A tryptophan on a strand of the target, phosphoribosyl-AMP cyclohydrolase, marked the site studied here, which also took in a helix and a glutamate-bearing loop. The binder was a nanobody, and each step tested a mutation against the reference, the best design so far. Nothing was measured in a lab: all structures and outcomes were computed. Residues are numbered sequentially along each chain, not by an antibody scheme.

Target sequence: MDKTIDDIDFEKSGGLVPVIVQDANTKEVLTLAYSNRESLELAKKTRKSWFYSRSRNKLWMKGEESGNTQEIKEILVDCDSDAIIYLVEPSGPACHTGERVCFHNELK

Starting nanobody: QLQLVESGGGLVQAGGSMRLSCAASGSISGYFMGWHRQAPGKQRELVAAITGGAPIYDDSVKGRFTISRDNTKNTVYLQMNSLKVEDTAVYYCARSERSPLRVDYWGQGTQVTVSS

Predicted starting complex, target first:
């Protein structure tokens, strides 16, 4: 299923789409973040996980400070083109707390 | 106004090495710093960028070029090894606040010519 960045519905959520980051080998969900058009363009060009920070009004790349970068193997787009998966090979922990995945706490 | 001044360009034989420097008149800390290049008849394209410790590279230069920065000297470097004729271009230093693709300040450029 071939989609382009122009097919992505950024307008639905104010210029952003949710991005699920998933381990390409284990299939574990590593984290959830958000991308605008420009960060998605960078992700495609560089094959690194790029995102947009609304609070900083700035693009950022996972691991840009720590070195725990994520090599994108595939970018998947959902049926409505309003959500994305980065299938990645991580080079270290995905969570800023040092955990392998961000989703490690249970809601009771 | 921030000024970016490139140096180190010139003529080099294919297979050779060259190091470009970019001196900024103000702080580079916290910004995306980058090198772009423009070959004759082509659009300016990103070669390498760095903000923190994790650089990014265009595929055509990966493994051959290294970007680095010295925040205490407000200077950015591009080490270019194993140069090819296709690397011939004007190389521009760039500073960006929000995206390495949306440059806020350009240098005037330095010519790199790789002869066969």
């Amino acid at each position: 299923m071939d989609k382009t960045i122009d097919d992505i519905d950024f307008e639905k959520s104010g210029g952003l789409v949710p991005v699920i980051v998933q381990d390409a080998n284990t299939k574990e969900v590593l984290t959830l973040a958000y991308s605008n058009r420009e960060s998605l363009e960078l992700a495609k060009k560089t094959r690194k996980s790029w995102f947009y920070s609304r609070s900083r009004n700035k693009l950022w790349m996972k691991g840009e400070e720590s070195g725990n970068t994520q090599e994108i193997k595939e970018i998947l787009v959902d049926c409505d083109s309003d959500a994305i998966i980065y299938l990645v090979e991580p080079s270290g922990p995905a969570c800023h707390t040092g955990e392998r995945v961000c989703f490690h706490n249970e809601l009771k | 106004q921030l000024q970016l001044v490139e140096s180190g360009g010139g003529l080099v034989q294919a297979g050779g090495s060259m190091r470009l420097s970019c001196a900024a008149s103000g702080s580079i800390s916290g910004y995306f710093m980058g090198w772009h290049r423009q070959a004759p008849g082509k659009q300016r394209e990103l070669v390498a960028a760095i903000t923190g410790g994790a650089p990014i590279y265009d595929d055509s230069v990966k493994g051959r070029f290294t970007i680095s920065r010295d925040n205490t000297k407000n200077t950015v470097y591009l080490q270019m090894n194993s140069l090819k004729v296709e690397d011939t271009a004007v190389y521009y230093c760039a500073r960006s606040e929000r995206s390495p693709l949306r440059v806020d300040y350009w240098g005037q450029g330095t010519q790199v010519t790789v002869s066969s």

## Step 1: Position 102

The first mutation was R to N at position 102, in CDR3, where the arginine lay against target E38 and formed a salt bridge with it. Relative to the reference, this made an equivalent predicted binder, and it was not kept. The asparagine hydrogen-bonded to E38, suggesting that a neutral polar contact could stand in for the charge pair.

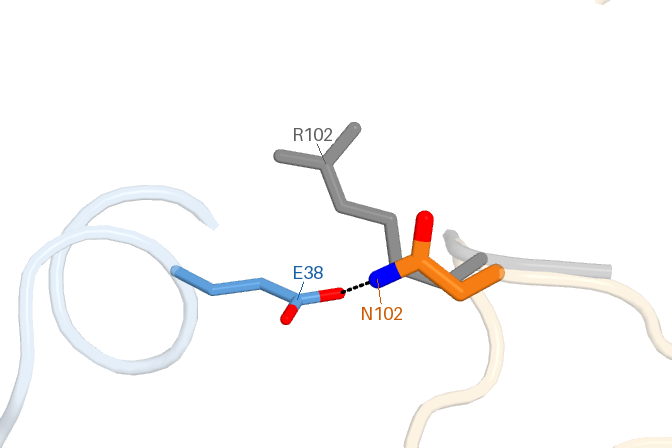
R to N at position 102, with the old side chain in gray, the new one in orange and target E38 in blue. Dashes in these pictures mark polar contacts in a single prediction; a bond that most other predictions lack is treated as absent in the text.

## Step 2: Position 101

Next door, L to I at position 101 altered a residue resting on target L42. Predicted affinity was maintained, and the reference stood. The isoleucine leaned on target E38 instead, apparently trading one contact for a comparable one.

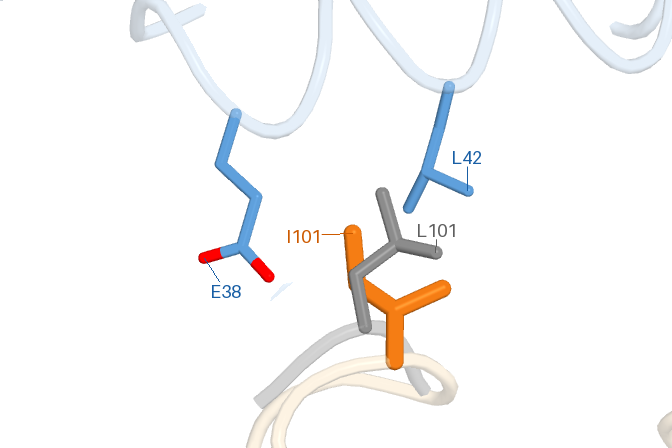
L to I at position 101, with target E38 and L42.

## Step 3: Position 54

In CDR2, A to K at position 54 replaced an alanine that nestled against target E64, their backbones hydrogen-bonded. With lysine swapped in, the nanobody ended up a far weaker predicted binder, so alanine stayed. The complex could not be modelled reliably; perhaps the long, charged side chain did not fit.

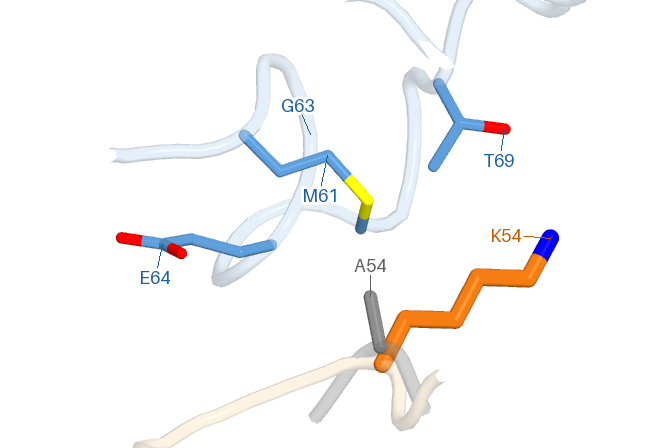
A to K at position 54, with target M61, G63, E64 and T69.

## Step 4: Position 54 again

A to G at position 54 removed the methyl group from that same alanine beside target E64. This was predicted to strongly disfavor complex formation and was dropped. Again no dependable binding arrangement emerged. Taken with lysine, this suggested that alanine was small enough to fit while offering packing or backbone restraint that glycine lacked.

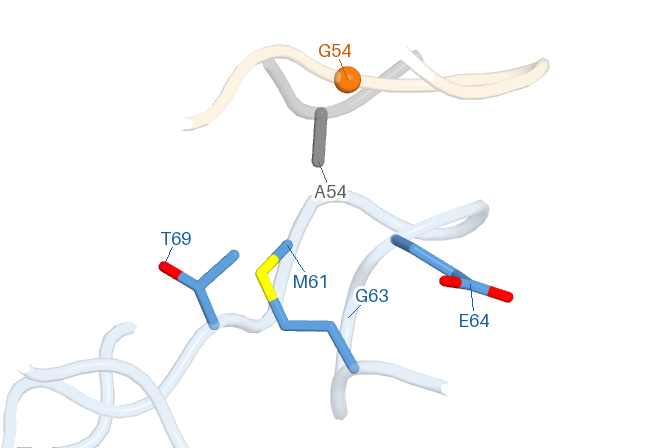
A to G at position 54, with target M61, G63, E64 and T69.

## Step 5: Position 32

In CDR1, F to N at position 32 replaced a ring lying against target W50 and K58. This made a far poorer predicted binder than the reference and was discarded. The nanobody could not be placed with confidence. A small amide probably could not replace the ring's broad nonpolar contact with the tryptophan and the lysine's hydrocarbon stem.

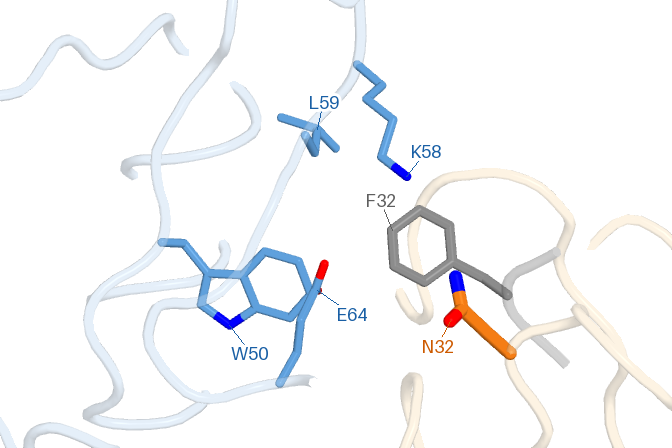
F to N at position 32, with target W50, K58, L59 and E64.

## Step 6: Position 30

G to N at position 30 added a side chain to a CDR1 residue whose backbone hydrogen-bonded to target K58. Computed affinity held steady, so glycine remained. Asparagine made the same bond, plausibly because it required only the main chain.

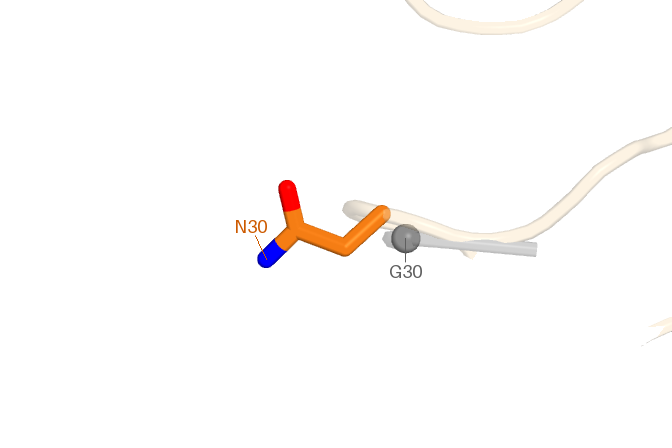
G to N at position 30.

## Step 7: Position 55

P to T at position 55 changed a CDR2 proline that had no consistent contact with the target. With threonine in place, the nanobody ended up a stronger predicted binder and became the reference.

The threonine only grazed target K48, but contacts shifted elsewhere. Binder T51 gained a hydrogen bond to the backbone of target E64, binder K62 a salt bridge to target E71, and binder L101 contact with target K45. Binder G30 and F32 lost their contacts with target K58, and binder A54 its backbone bond to target E64. Removing proline's constraint on the backbone may have let the nanobody settle differently.

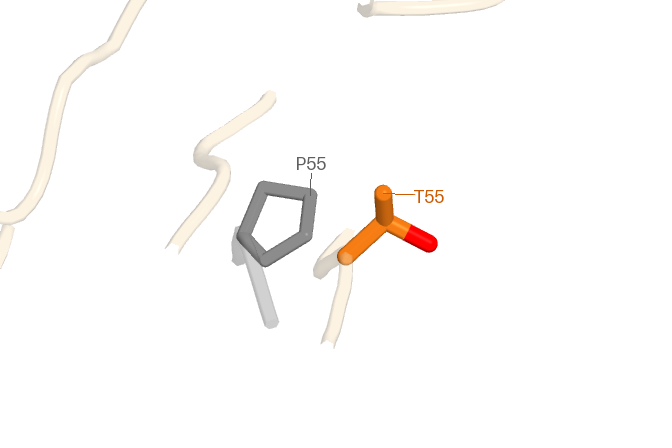
P to T at position 55.

## Step 8: Position 51

T to I at position 51 replaced the CDR2 threonine that touched target E64 and bonded to its backbone. Complex formation was predicted to be unaffected, and threonine stayed. Isoleucine kept the packing but lost the bond. Possibly in compensation, binder G53 gained a backbone bond with target E65, and binder A54 settled against E64.

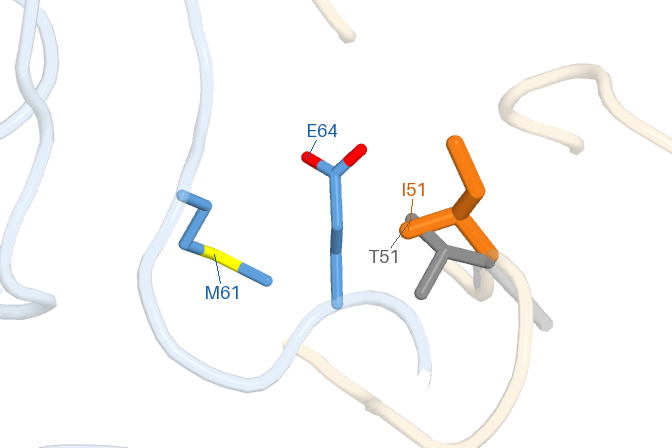
T to I at position 51, with target M61 and E64.

## Step 9: Position 102 again

R to L at position 102 put a nonpolar residue in place of the arginine paired with target E38. Relative to the reference, this made a poorer predicted binder, and it was rejected. Leucine still touched E38, without the salt bridge, and binder L101 lost contact with target K45. Since asparagine had been tolerated, the glutamate seemed to favor a polar partner, charged or not.

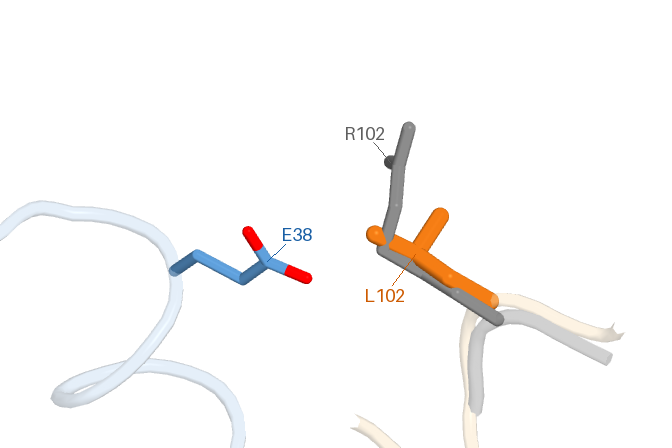
R to L at position 102, with target E38.

## Step 10: Position 52

G to D at position 52 introduced an acid where CDR2 just brushed target E64 and E65. Predicted affinity was unchanged, as was the reference. The aspartate also only skimmed these glutamates, which may explain why like charges carried no evident cost.

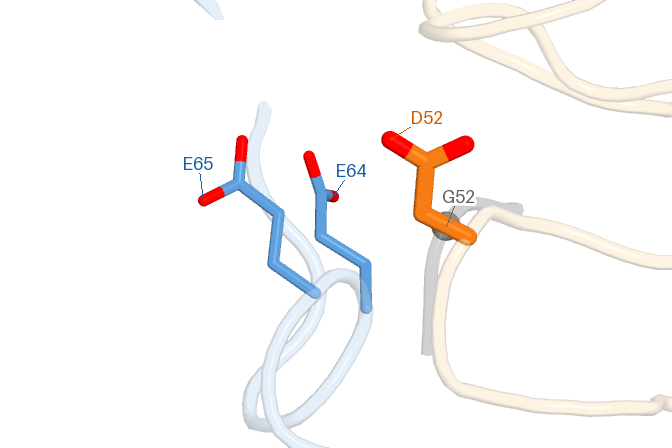
G to D at position 52, with target E64 and E65.

## Step 11: Position 56

I to A at position 56 shortened a CDR2 side chain that sat against target T46 and M61. With alanine swapped in, the nanobody ended up a far stronger predicted binder, and the mutation was carried forward.

The alanine touched target T46 and W50. Binder F32 gained contact with target K58 and L59, and the backbone of binder L46 hydrogen-bonded to target K45. Meanwhile, binder T51 lost its bond to the backbone of target E64, and binder L101 left target K45. The bulky isoleucine had perhaps kept the surfaces from seating closely.

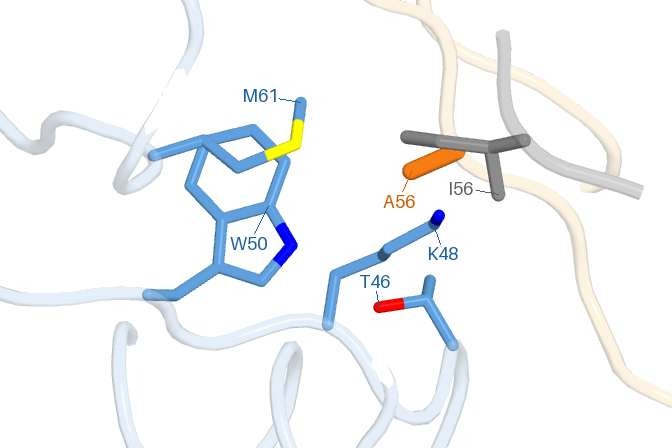
I to A at position 56, with target T46, K48, W50 and M61.

## Step 12: Position 51 again

T to I at position 51 recurred on the new reference, where the threonine hydrogen-bonded to target E64. It left predicted complex formation unaffected and was not adopted. Isoleucine lay against E64, binder A56 reached target M61, and binder R98 bonded to the backbone of target N57. These gains may have offset the lost bond.

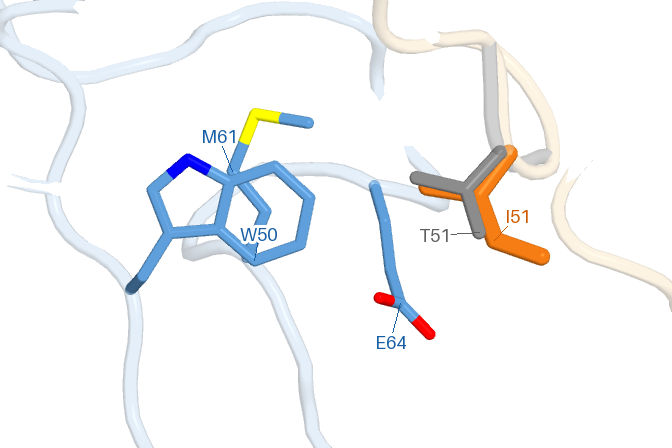
T to I at position 51, with target W50, M61 and E64.

## Step 13: Position 97

E to A at position 97 removed a CDR3 charge in glancing contact with target K58. The result was a predicted binder equivalent to the reference, which was retained. Alanine's contact was just as marginal, suggesting that the glutamate had contributed little.

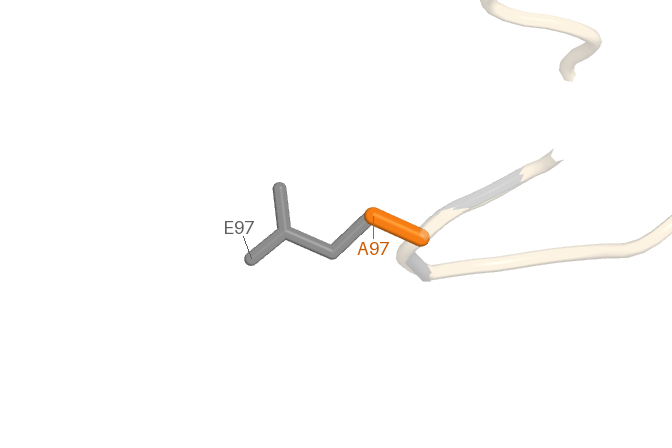
E to A at position 97.

## Step 14: Position 101 again

L to V at position 101 trimmed a leucine that by now touched target E38 and L42. Modelled affinity was maintained, and leucine stayed. Valine kept only the E38 contact, and binder R98 slipped off target K58; neither loss appeared important.

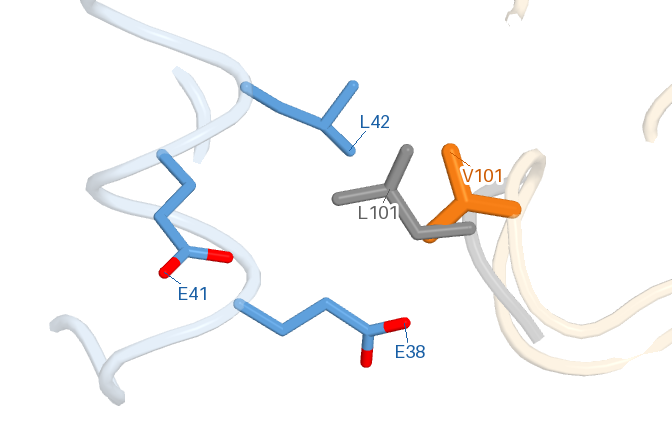
L to V at position 101, with target E38, E41 and L42.

## Step 15: Position 53

G to R at position 53 lengthened a CDR2 residue that shared a backbone hydrogen bond with target E64. The mutation was predicted to favor complex formation and joined the reference.

Arginine preserved that bond and lay along target E65 and S66. Binder T51 and A56 gained contact with target M61, and A56 also with target K48. The added packing probably helped, and a positive charge may have suited this acidic loop, although no salt bridge appeared there.

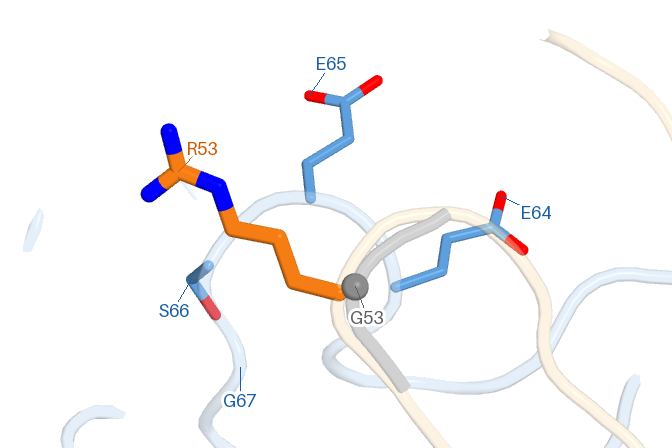
G to R at position 53, with target E64, E65, S66 and G67.

## Step 16: Position 101 revisited

L to F at position 101 placed an aromatic ring where leucine rested on target L42. This made an equivalent predicted binder, leaving the reference in place. The ring touched target E38, E41, L42 and K45, and binder R98 bonded to the backbone of target N57. The contacts did not explain why this wider footprint brought no gain.

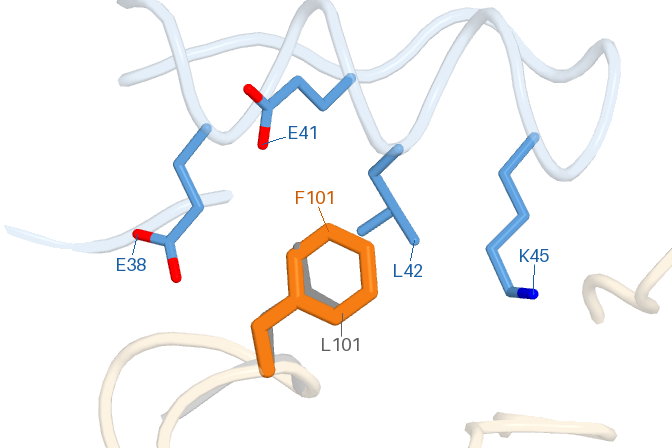
L to F at position 101, with target E38, E41, L42 and K45.

## Step 17: Position 57

Y to F at position 57 removed the hydroxyl from a CDR2 residue that scarcely reached target K45 and T46. Expected affinity stayed level, and tyrosine was kept. Phenylalanine made the same faint contacts, while binder R98 again bonded to the backbone of target N57. The hydroxyl seemed dispensable.

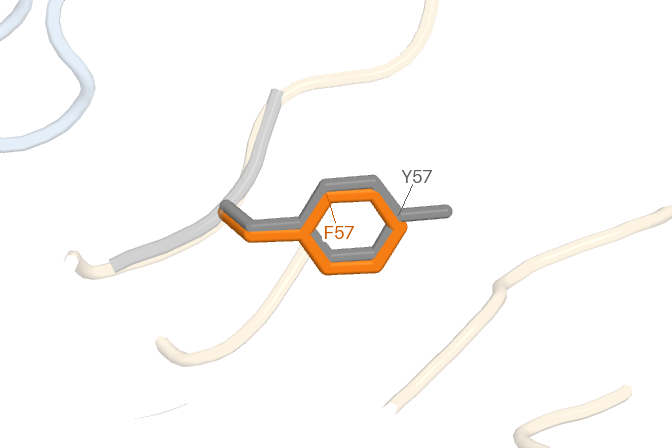
Y to F at position 57.

## What the predictions favored

The best design came from step 15 and combined P to T at position 55, I to A at position 56 and G to R at position 53. Its interface was modelled with confidence, and it was predicted to bind far better than the starting nanobody.

Final nanobody: QLQLVESGGGLVQAGGSMRLSCAASGSISGYFMGWHRQAPGKQRELVAAITGRATAYDDSVKGRFTISRDNTKNTVYLQMNSLKVEDTAVYYCARSERSPLRVDYWGQGTQVTVSS

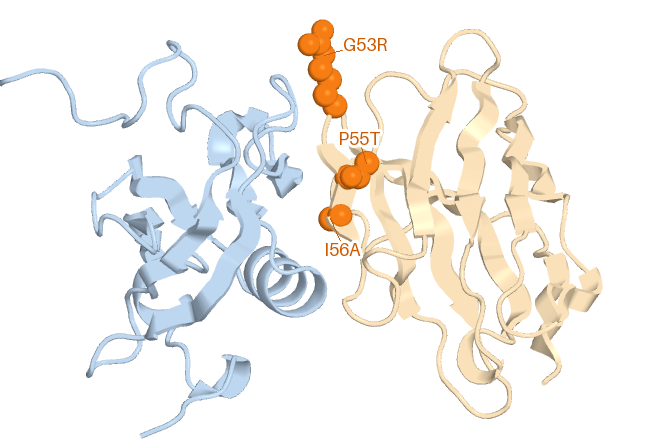
The final complex, with the target in pale blue, the binder in pale orange and the mutated side chains as orange spheres.

The predictions favored nonpolar cover around target W50 and M61, supplied by the binder's aromatic F32, small A54 and A56, and P100. In CDR2 they also preferred threonine to proline at position 55, and arginine to glycine at position 53, along the target's acidic loop. Binder position 102 fared best with a polar partner for target E38. Salt bridges from binder E45 and D58 to target K45, binder D59 to target R47, and binder K62 to target E71 also lined the modelled interface, though no mutation tested them.

Binder positions 30, 51, 52, 57, 97 and 101 tolerated the substitutions tried without benefiting. The choices to avoid, by these predictions, were lysine or glycine at position 54, a small polar residue such as asparagine at 32, the bulk of isoleucine at 56, and a nonpolar side chain such as leucine at 102.